Side-chain replacements in a minibinder against an anti-anti-sigma factor

The target was an anti-anti-sigma factor from Spirochaeta.

Target sequence: MSIRENRTGDTVELVVDSLSLAGDEATALKEKAVELIDSGQIKLSLNLTKPEYIDSSGIGKLLFMNKKIEKLGGDFRISAINSTLYDFLESLAITKVMDIASP

Starting binder sequence: MSDFEQFKESLKELIKEGELTLANIRKILYQLKSSAQDGKIEDAVEFLKLALGVTISPEDLEQLLDSDDNIEAFIKELADEENQ

Modelled complex:
Amino acid sequence: MSIRENRTGDTVELVVDSLSLAGDEATALKEKAVELIDSGQIKLSLNLTKPEYIDSSGIGKLLFMNKKIEKLGGDFRISAINSTLYDFLESLAITKVMDIASP
Amino acid sequence: MSDFEQFKESLKELIKEGELTLANIRKILYQLKSSAQDGKIEDAVEFLKLALGVTISPEDLEQLLDSDDNIEAFIKELADEENQ
Repeated sequence: MSIRENRTGDTVELVVDSLSLAGDEATALKEKAVELIDSGQIKLSLNLTKPEYIDSSGIGKLLFMNKKIEKLGGDFRISAINSTLYDFLESLAITKVMDIASP
Repeated sequence: MSDFEQFKESLKELIKEGELTLANIRKILYQLKSSAQDGKIEDAVEFLKLALGVTISPEDLEQLLDSDDNIEAFIKELADEENQ
């Protein structure tokens, strides 16, 4: 498992330590996030400084987490991201539908 | 209006409002075509719903993604209608 948790106030940060956010890595992230959300944690931050690749399934999982927290009135943000991944998400207009920090 | 026409009209509305560009749409469609070979078309339908708020039947999306020619013809149709 290459996901670390840090708590800052009432926000949990999930740090993804893999170079790829696809397949098993994306599933593990979604499962961790859902576990936290179901336990009442609705302020969640994602640190994606390390992954350089994501596929449409991984993006779908990010969008799922975003929508789930939004429906609960929480806050979901990608708080750190590298420029390669950011540019890719921007090219797909994902940066317009999720709160994503500039690299 | 057919489901596919509704899909097209939804995309045109997003373009008109400045929420989406033809370049975004092209890249999204090619990304979905490239990654759908191992996945179910239903995942691609869900992606479009979650990312863009647009709906398309699995059958219409399969047809659209069947070839690069289909994607490019669709993009050209959207481009021609934007200029009107």

All structures and changes in binding described here were predicted by computation, and none was confirmed by measurement.

In the first round, tyrosine in place of Leu50, on the binder's third helix, was predicted to weaken binding. The leucine had packed against target Leu63. Tyrosine kept that contact and reached target Lys67, while binder Phe47 gained a contact with target Ile94. The added contacts did not explain the loss, although a rigid ring with a polar tip may have suited Leu63 less well than a compact hydrocarbon. The starting design remained the running best.

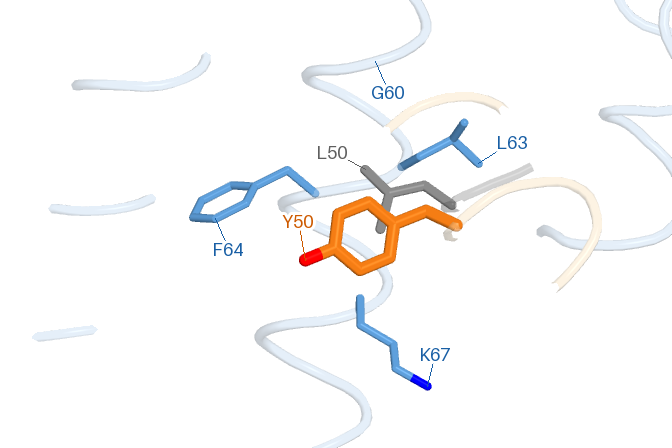
Tyrosine in place of binder Leu50, with the old side chain in gray, the new one in orange, and target residues, including Leu63 and Lys67, in blue. Each close-up shows one of several predicted models, with close polar atoms joined by dashes; the text follows the consensus of the predictions, so the two can differ.

With alanine in place of Leu32, on the second helix, the binder was predicted to grip the target less well. The leucine had only grazed target Ser56, and alanine made no lasting contact. So little was lost at the interface that the cause may have lain within the binder, where leucine could have helped hold the helices in position.

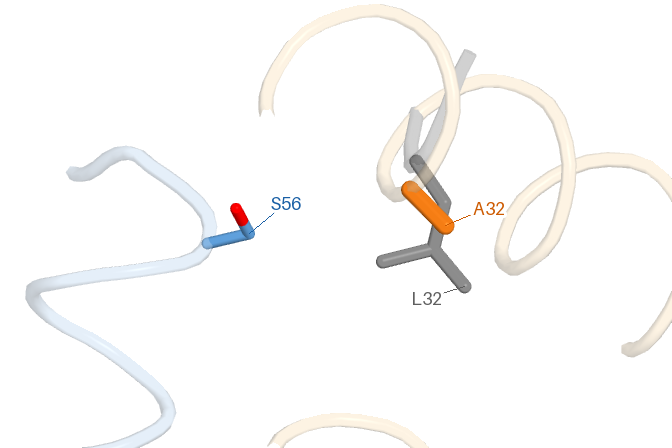
Alanine in place of binder Leu32, near target Ser56.

The next round tried glutamine in place of Leu50, and the binder was predicted to be far looser than the running best. The leucine's packing against target Leu63 gave way to a complex that could not be modelled with confidence. Taken with the tyrosine result, this suggested that the site preferred a wholly nonpolar side chain, since an amide gives up hydrogen bonds to water when it is buried.

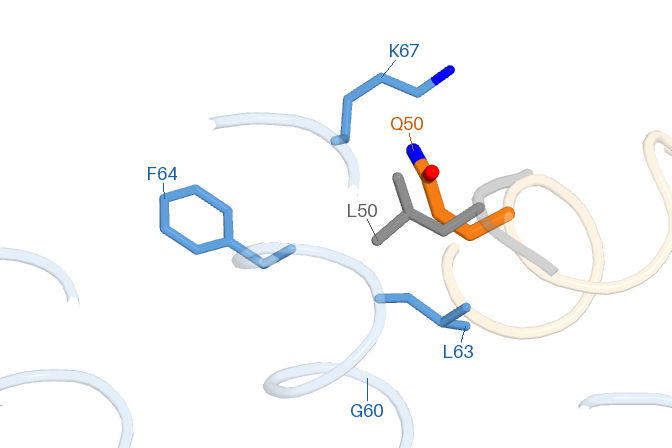
Glutamine in place of binder Leu50, near target Leu63, Phe64 and Lys67.

Predicted binding deteriorated after histidine was put in place of Gln31, on the second helix. Glutamine had rested against target Phe88, and histidine touched Ser56 and Leu92 as well. Phe88 and Leu92 are hydrophobic, so a stiff ring with two polar nitrogens was probably a poor match despite its wider contact.

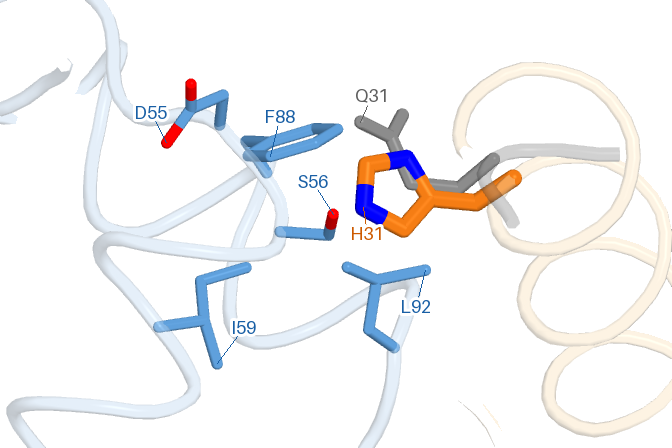
Histidine in place of binder Gln31, with target Ser56, Phe88 and Leu92.

Glutamine in place of Asn24, also on the second helix, had a neutral influence on predicted binding. Asparagine had formed a hydrogen bond to the backbone of target Ser91 and lain against Ala93. Glutamine, one carbon longer, kept the Ala93 contact and bonded to the backbone of Glu90 instead. One backbone partner appeared to be about as good as the other, and Asn24 was retained.

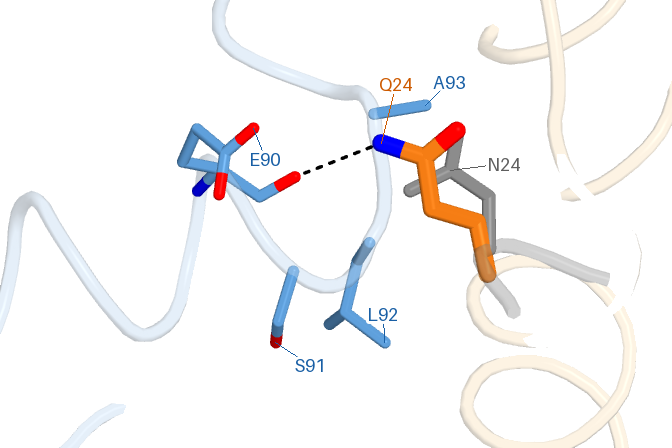
Glutamine in place of binder Asn24, with target Glu90, Ser91 and Ala93.

Once serine was introduced in place of Asn24, the design became a much weaker binder in the prediction. No reliable bound arrangement emerged to compare with asparagine's hold on target Ser91 and Ala93. Serine can form hydrogen bonds, but it may have been too short to reach the target backbone and cover Ala93 as the two amides did.

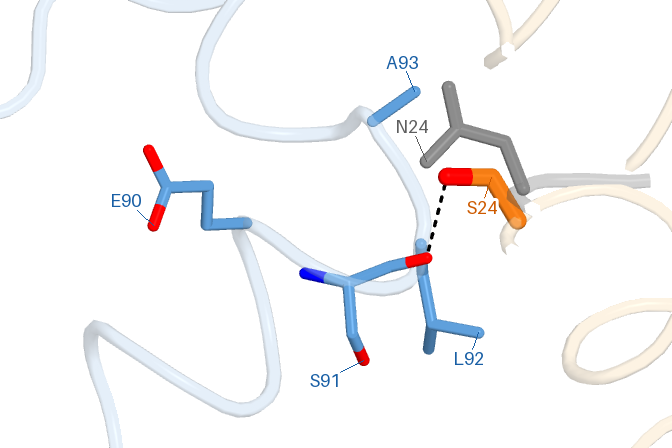
Serine in place of binder Asn24, near target Ser91 and Ala93.

In the following round, tryptophan in place of Gln31 was predicted to weaken binding. Whereas glutamine had packed only on target Phe88, the large indole spread across Asp55, Ser56, Ile59, Phe88 and Leu92. Binder Phe47 picked up target Ile94, but it lost its contact with Ser56, and the hydrogen bond from binder Ser35 to Ser56 also disappeared. The ring seemed to have made room for itself at its neighbors' expense.

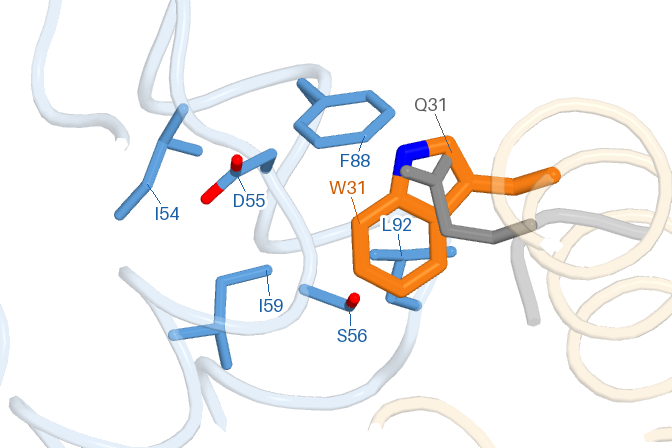
Tryptophan in place of binder Gln31, with target Asp55, Ser56, Ile59, Phe88 and Leu92.

With histidine in place of Ser35, farther along the second helix, the modelled binder gripped the target less well. The serine's hydrogen bond to target Ser56 was exchanged for packing against Asp55 and Ser57 on either side. Either the missing bond or the added bulk could have been responsible, and this replacement alone could not distinguish them.

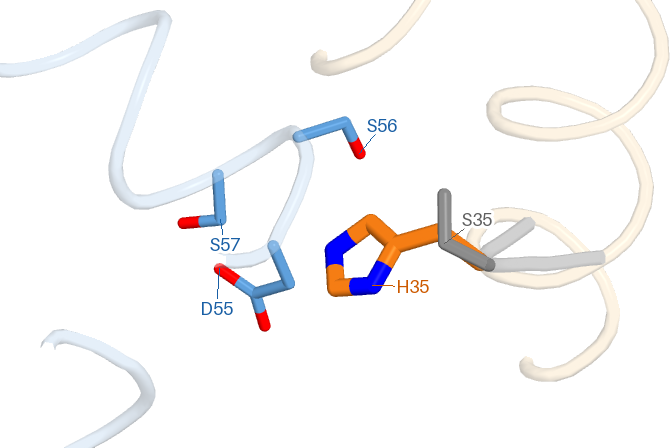
Histidine in place of binder Ser35, with target Asp55, Ser56 and Ser57.

Aspartate in place of Asn24 came next, and it was predicted to make the binder far looser than the running best. The complex could no longer be placed with confidence. Aspartate has nearly the shape of asparagine, but it carries a negative charge and lacks the amide hydrogens. If asparagine had been donating a hydrogen bond to the backbone carbonyl of target Ser91, aspartate would have faced that oxygen with an oxygen of its own.

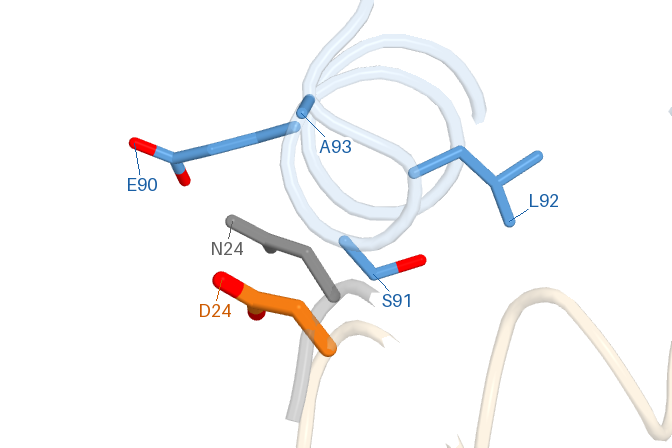
Aspartate in place of binder Asn24, near target Glu90, Ser91 and Ala93.

Predicted binding improved greatly after leucine was put in place of Gln31. The side chain gave up glutamine's contact with target Phe88 and packed against Ser56 and Leu92. Histidine and tryptophan had touched both of these residues too, so reaching them was not sufficient. Leucine probably succeeded because it offered a nonpolar surface of moderate size, with neither polar atoms to bury nor a ring to accommodate. This design became the running best, and Leu31 was carried forward.

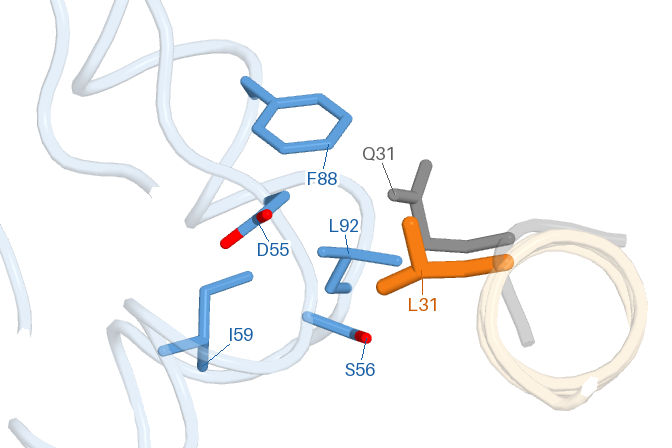
Leucine in place of binder Gln31, with target Ser56, Phe88 and Leu92.

Glycine in place of Ser35 favored binding in the prediction. The hydrogen bond to target Ser56 was lost, leaving only a glancing contact, but binder Phe47 and Ala51 both gained packing against target Leu63. Removing the side chain may have let the binder settle more snugly, enough to outweigh glycine's usual cost in a helix. In that light, histidine's earlier trouble was more likely its bulk than the missing bond. Gly35 joined Leu31 in the running best.

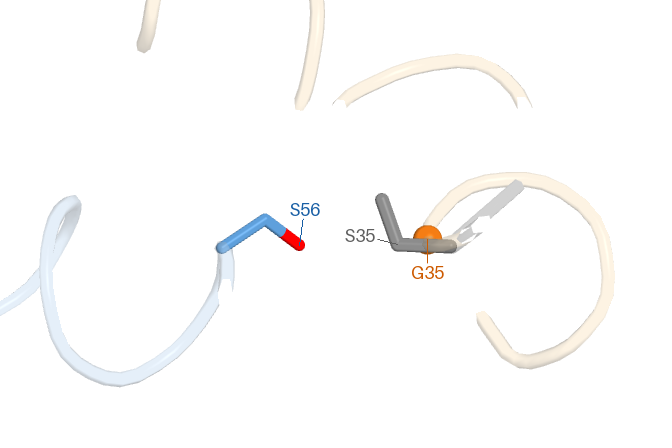
Glycine in place of binder Ser35, near target Ser56.

Once threonine was introduced in place of Ala51, on the third helix, the design was predicted to be a much weaker binder. Threonine kept alanine's contact with target Leu63 and added Ile94. Elsewhere, however, two interactions present in the running best vanished: a hydrogen bond from binder Lys27 to target Ser91, and packing of binder Leu50 against target Lys67. A branched, partly polar side chain may have propped the surfaces apart where a methyl group had fitted.

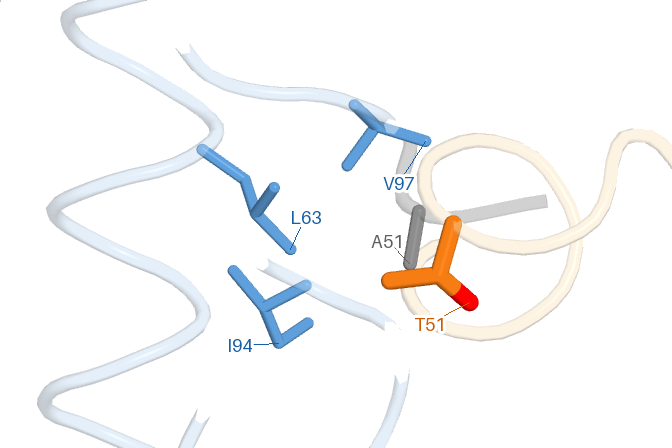
Threonine in place of binder Ala51, with target Leu63, Ile94 and Val97.

In the next round, phenylalanine in place of Leu31 was predicted to weaken binding sharply. The ring retained leucine's contacts with target Ser56 and Leu92 and extended to Asp55, Ile59 and Phe88. At the same time, binder Lys27 lost its hydrogen bond to Ser91, and binder Leu50 and Ala51 came away from Lys67 and Leu63, respectively. Phenylalanine is nonpolar like leucine, so the fault probably lay in its size and shape, which, as with tryptophan, disturbed other contacts.

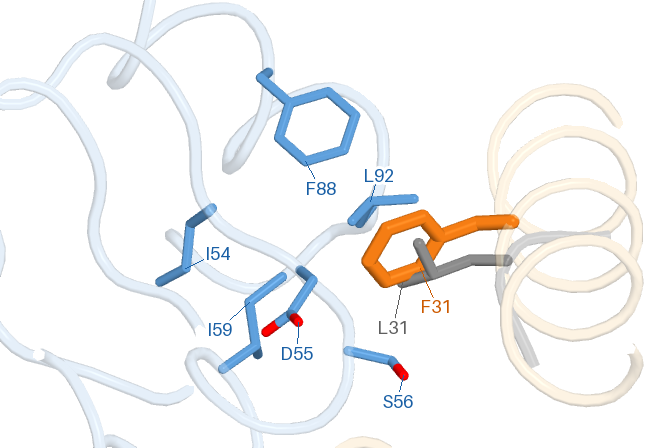
Phenylalanine in place of binder Leu31, with target Asp55, Ser56, Ile59, Phe88 and Leu92.

With glutamine in place of Asn24, now tried alongside Leu31 and Gly35, the binder was predicted to grip the target about as well as the running best. The hydrogen bond again moved from the backbone of target Ser91 to that of Glu90, and the Ala93 contact persisted. The tolerance for either amide thus held in both settings, and Asn24 stayed.

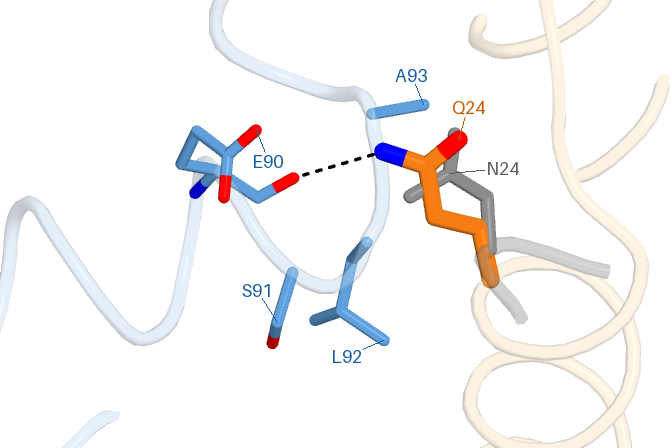
Glutamine in place of binder Asn24, with target Glu90, Ser91 and Ala93.

Glutamate in place of Lys40, in a binder loop, gave a design that was probably indistinguishable from the running best in predicted binding. Neither side chain made sustained contact with the target, which would explain why even a reversal of charge mattered so little. The replacement was not kept.

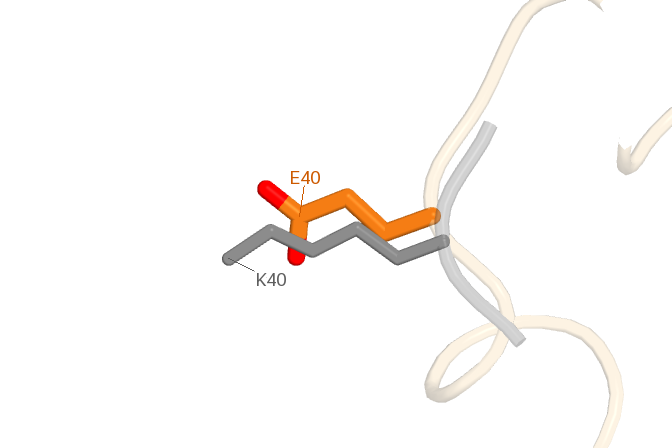
Glutamate in place of binder Lys40, with no target residue close enough to be drawn.

Predicted binding remained comparable after lysine was put in place of Glu19, in another binder loop. Both side chains merely brushed target Ala93 and Lys96. A positive charge near Lys96 might have been expected to hurt, but such a peripheral position was probably well screened by water. Glu19 was retained.

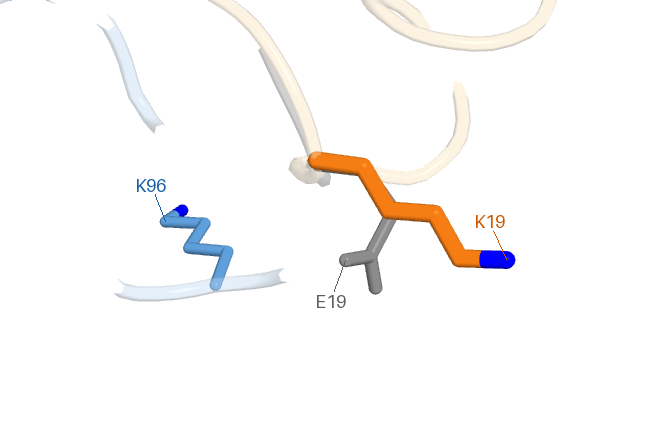
Lysine in place of binder Glu19, near target Lys96.

Asparagine in place of Leu31 strongly disfavored binding in the prediction. Leucine had packed against target Ser56 and Leu92, whereas asparagine yielded no dependable model of the complex. The two side chains are similar in size and branching, so the comparison pointed to polarity as the problem. Position 31 appeared to need both a modest size and a hydrophobic surface.

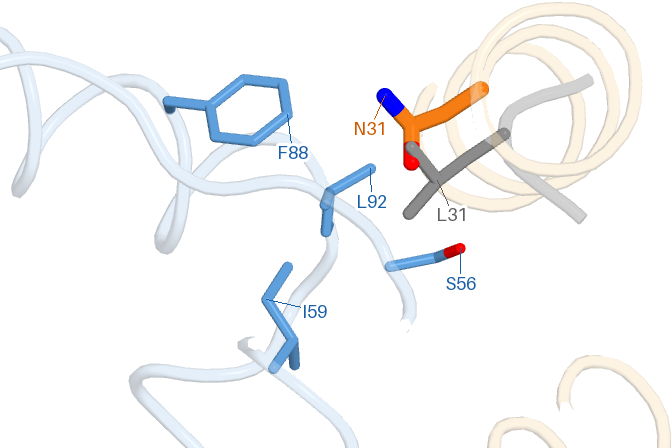
Asparagine in place of binder Leu31, near target Ser56, Ile59, Phe88 and Leu92.

Once leucine was introduced in place of Asn24, the design was expected to be a far weaker binder, and its position on the target became uncertain. Leucine might have covered target Ala93, but its side chain could not reproduce asparagine's hydrogen bond to the Ser91 backbone. This round mirrored the preceding one: position 31 preferred leucine to asparagine, while position 24, on the same helix, preferred the reverse.

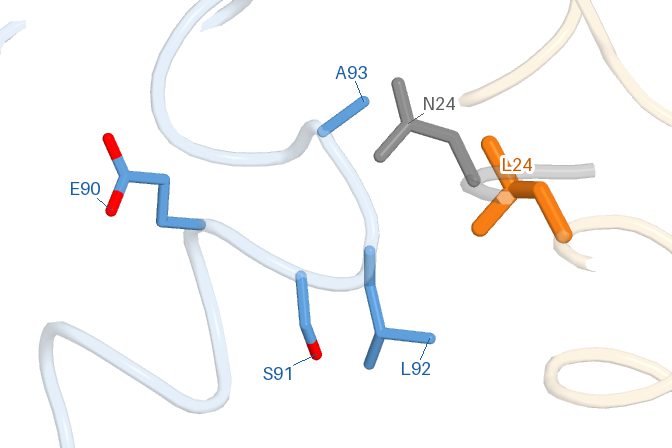
Leucine in place of binder Asn24, near target Ser91, Leu92 and Ala93.

Methionine in place of Phe47, on the third helix, was predicted to weaken binding substantially. Phenylalanine had spanned target Ile59 and Leu63, but methionine packed only on Ile59, and the hydrogen bond from binder Lys27 to target Ser91 was lost as well. Although hydrophobic, the slender, flexible side chain apparently could not substitute for a broad ring bridging the two residues.

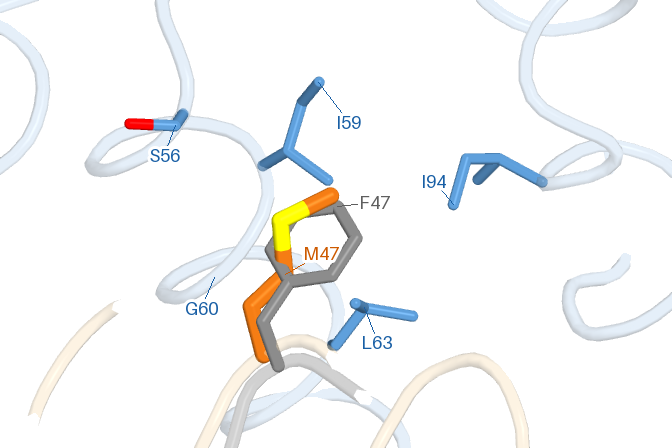
Methionine in place of binder Phe47, with target Ile59 and Leu63.

The best design overall therefore carried two replacements, leucine in place of Gln31 and glycine in place of Ser35. It was predicted to bind far better than the starting design, and its interface was modelled with confidence.

Final binder sequence: MSDFEQFKESLKELIKEGELTLANIRKILYLLKSGAQDGKIEDAVEFLKLALGVTISPEDLEQLLDSDDNIEAFIKELADEENQ

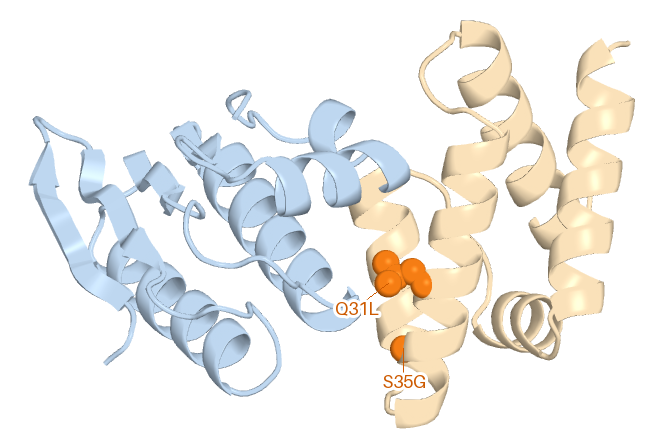
The whole final complex, with the target in pale blue, the binder in pale orange and the changed positions, Leu31 and Gly35, as orange spheres.

For this target, the predictions favored closely fitted hydrophobic packing supported by hydrogen bonds around target Ser91. On the binder's second helix, position 24 needed a neutral amide, asparagine or glutamine, to bond to the target backbone and lie against Ala93. Position 31 did best with leucine against target Ser56 and Leu92, and position 35 with glycine. Binder Lys27 packed on target Phe88, Ser91 and Leu92 and bonded to Ser91, while binder Ile28 packed on Leu92, though neither position was varied. On the third helix, the predictions favored an aromatic Phe47 across target Ile59 and Leu63, a nonpolar Leu50 against Leu63 and Lys67, and a small Ala51 beside Leu63.

The changes to avoid, by the same predictions, were rings or polar side chains at binder positions 31 and 50, added bulk at 35 and 51, methionine at 47, alanine at 32, and serine, aspartate or leucine at 24. Reversing the charge at loop positions 19 and 40 offered no gain. Side chains that touched more of the target repeatedly fared worse, so the predictions favored those that filled their own site and left the neighboring contacts intact.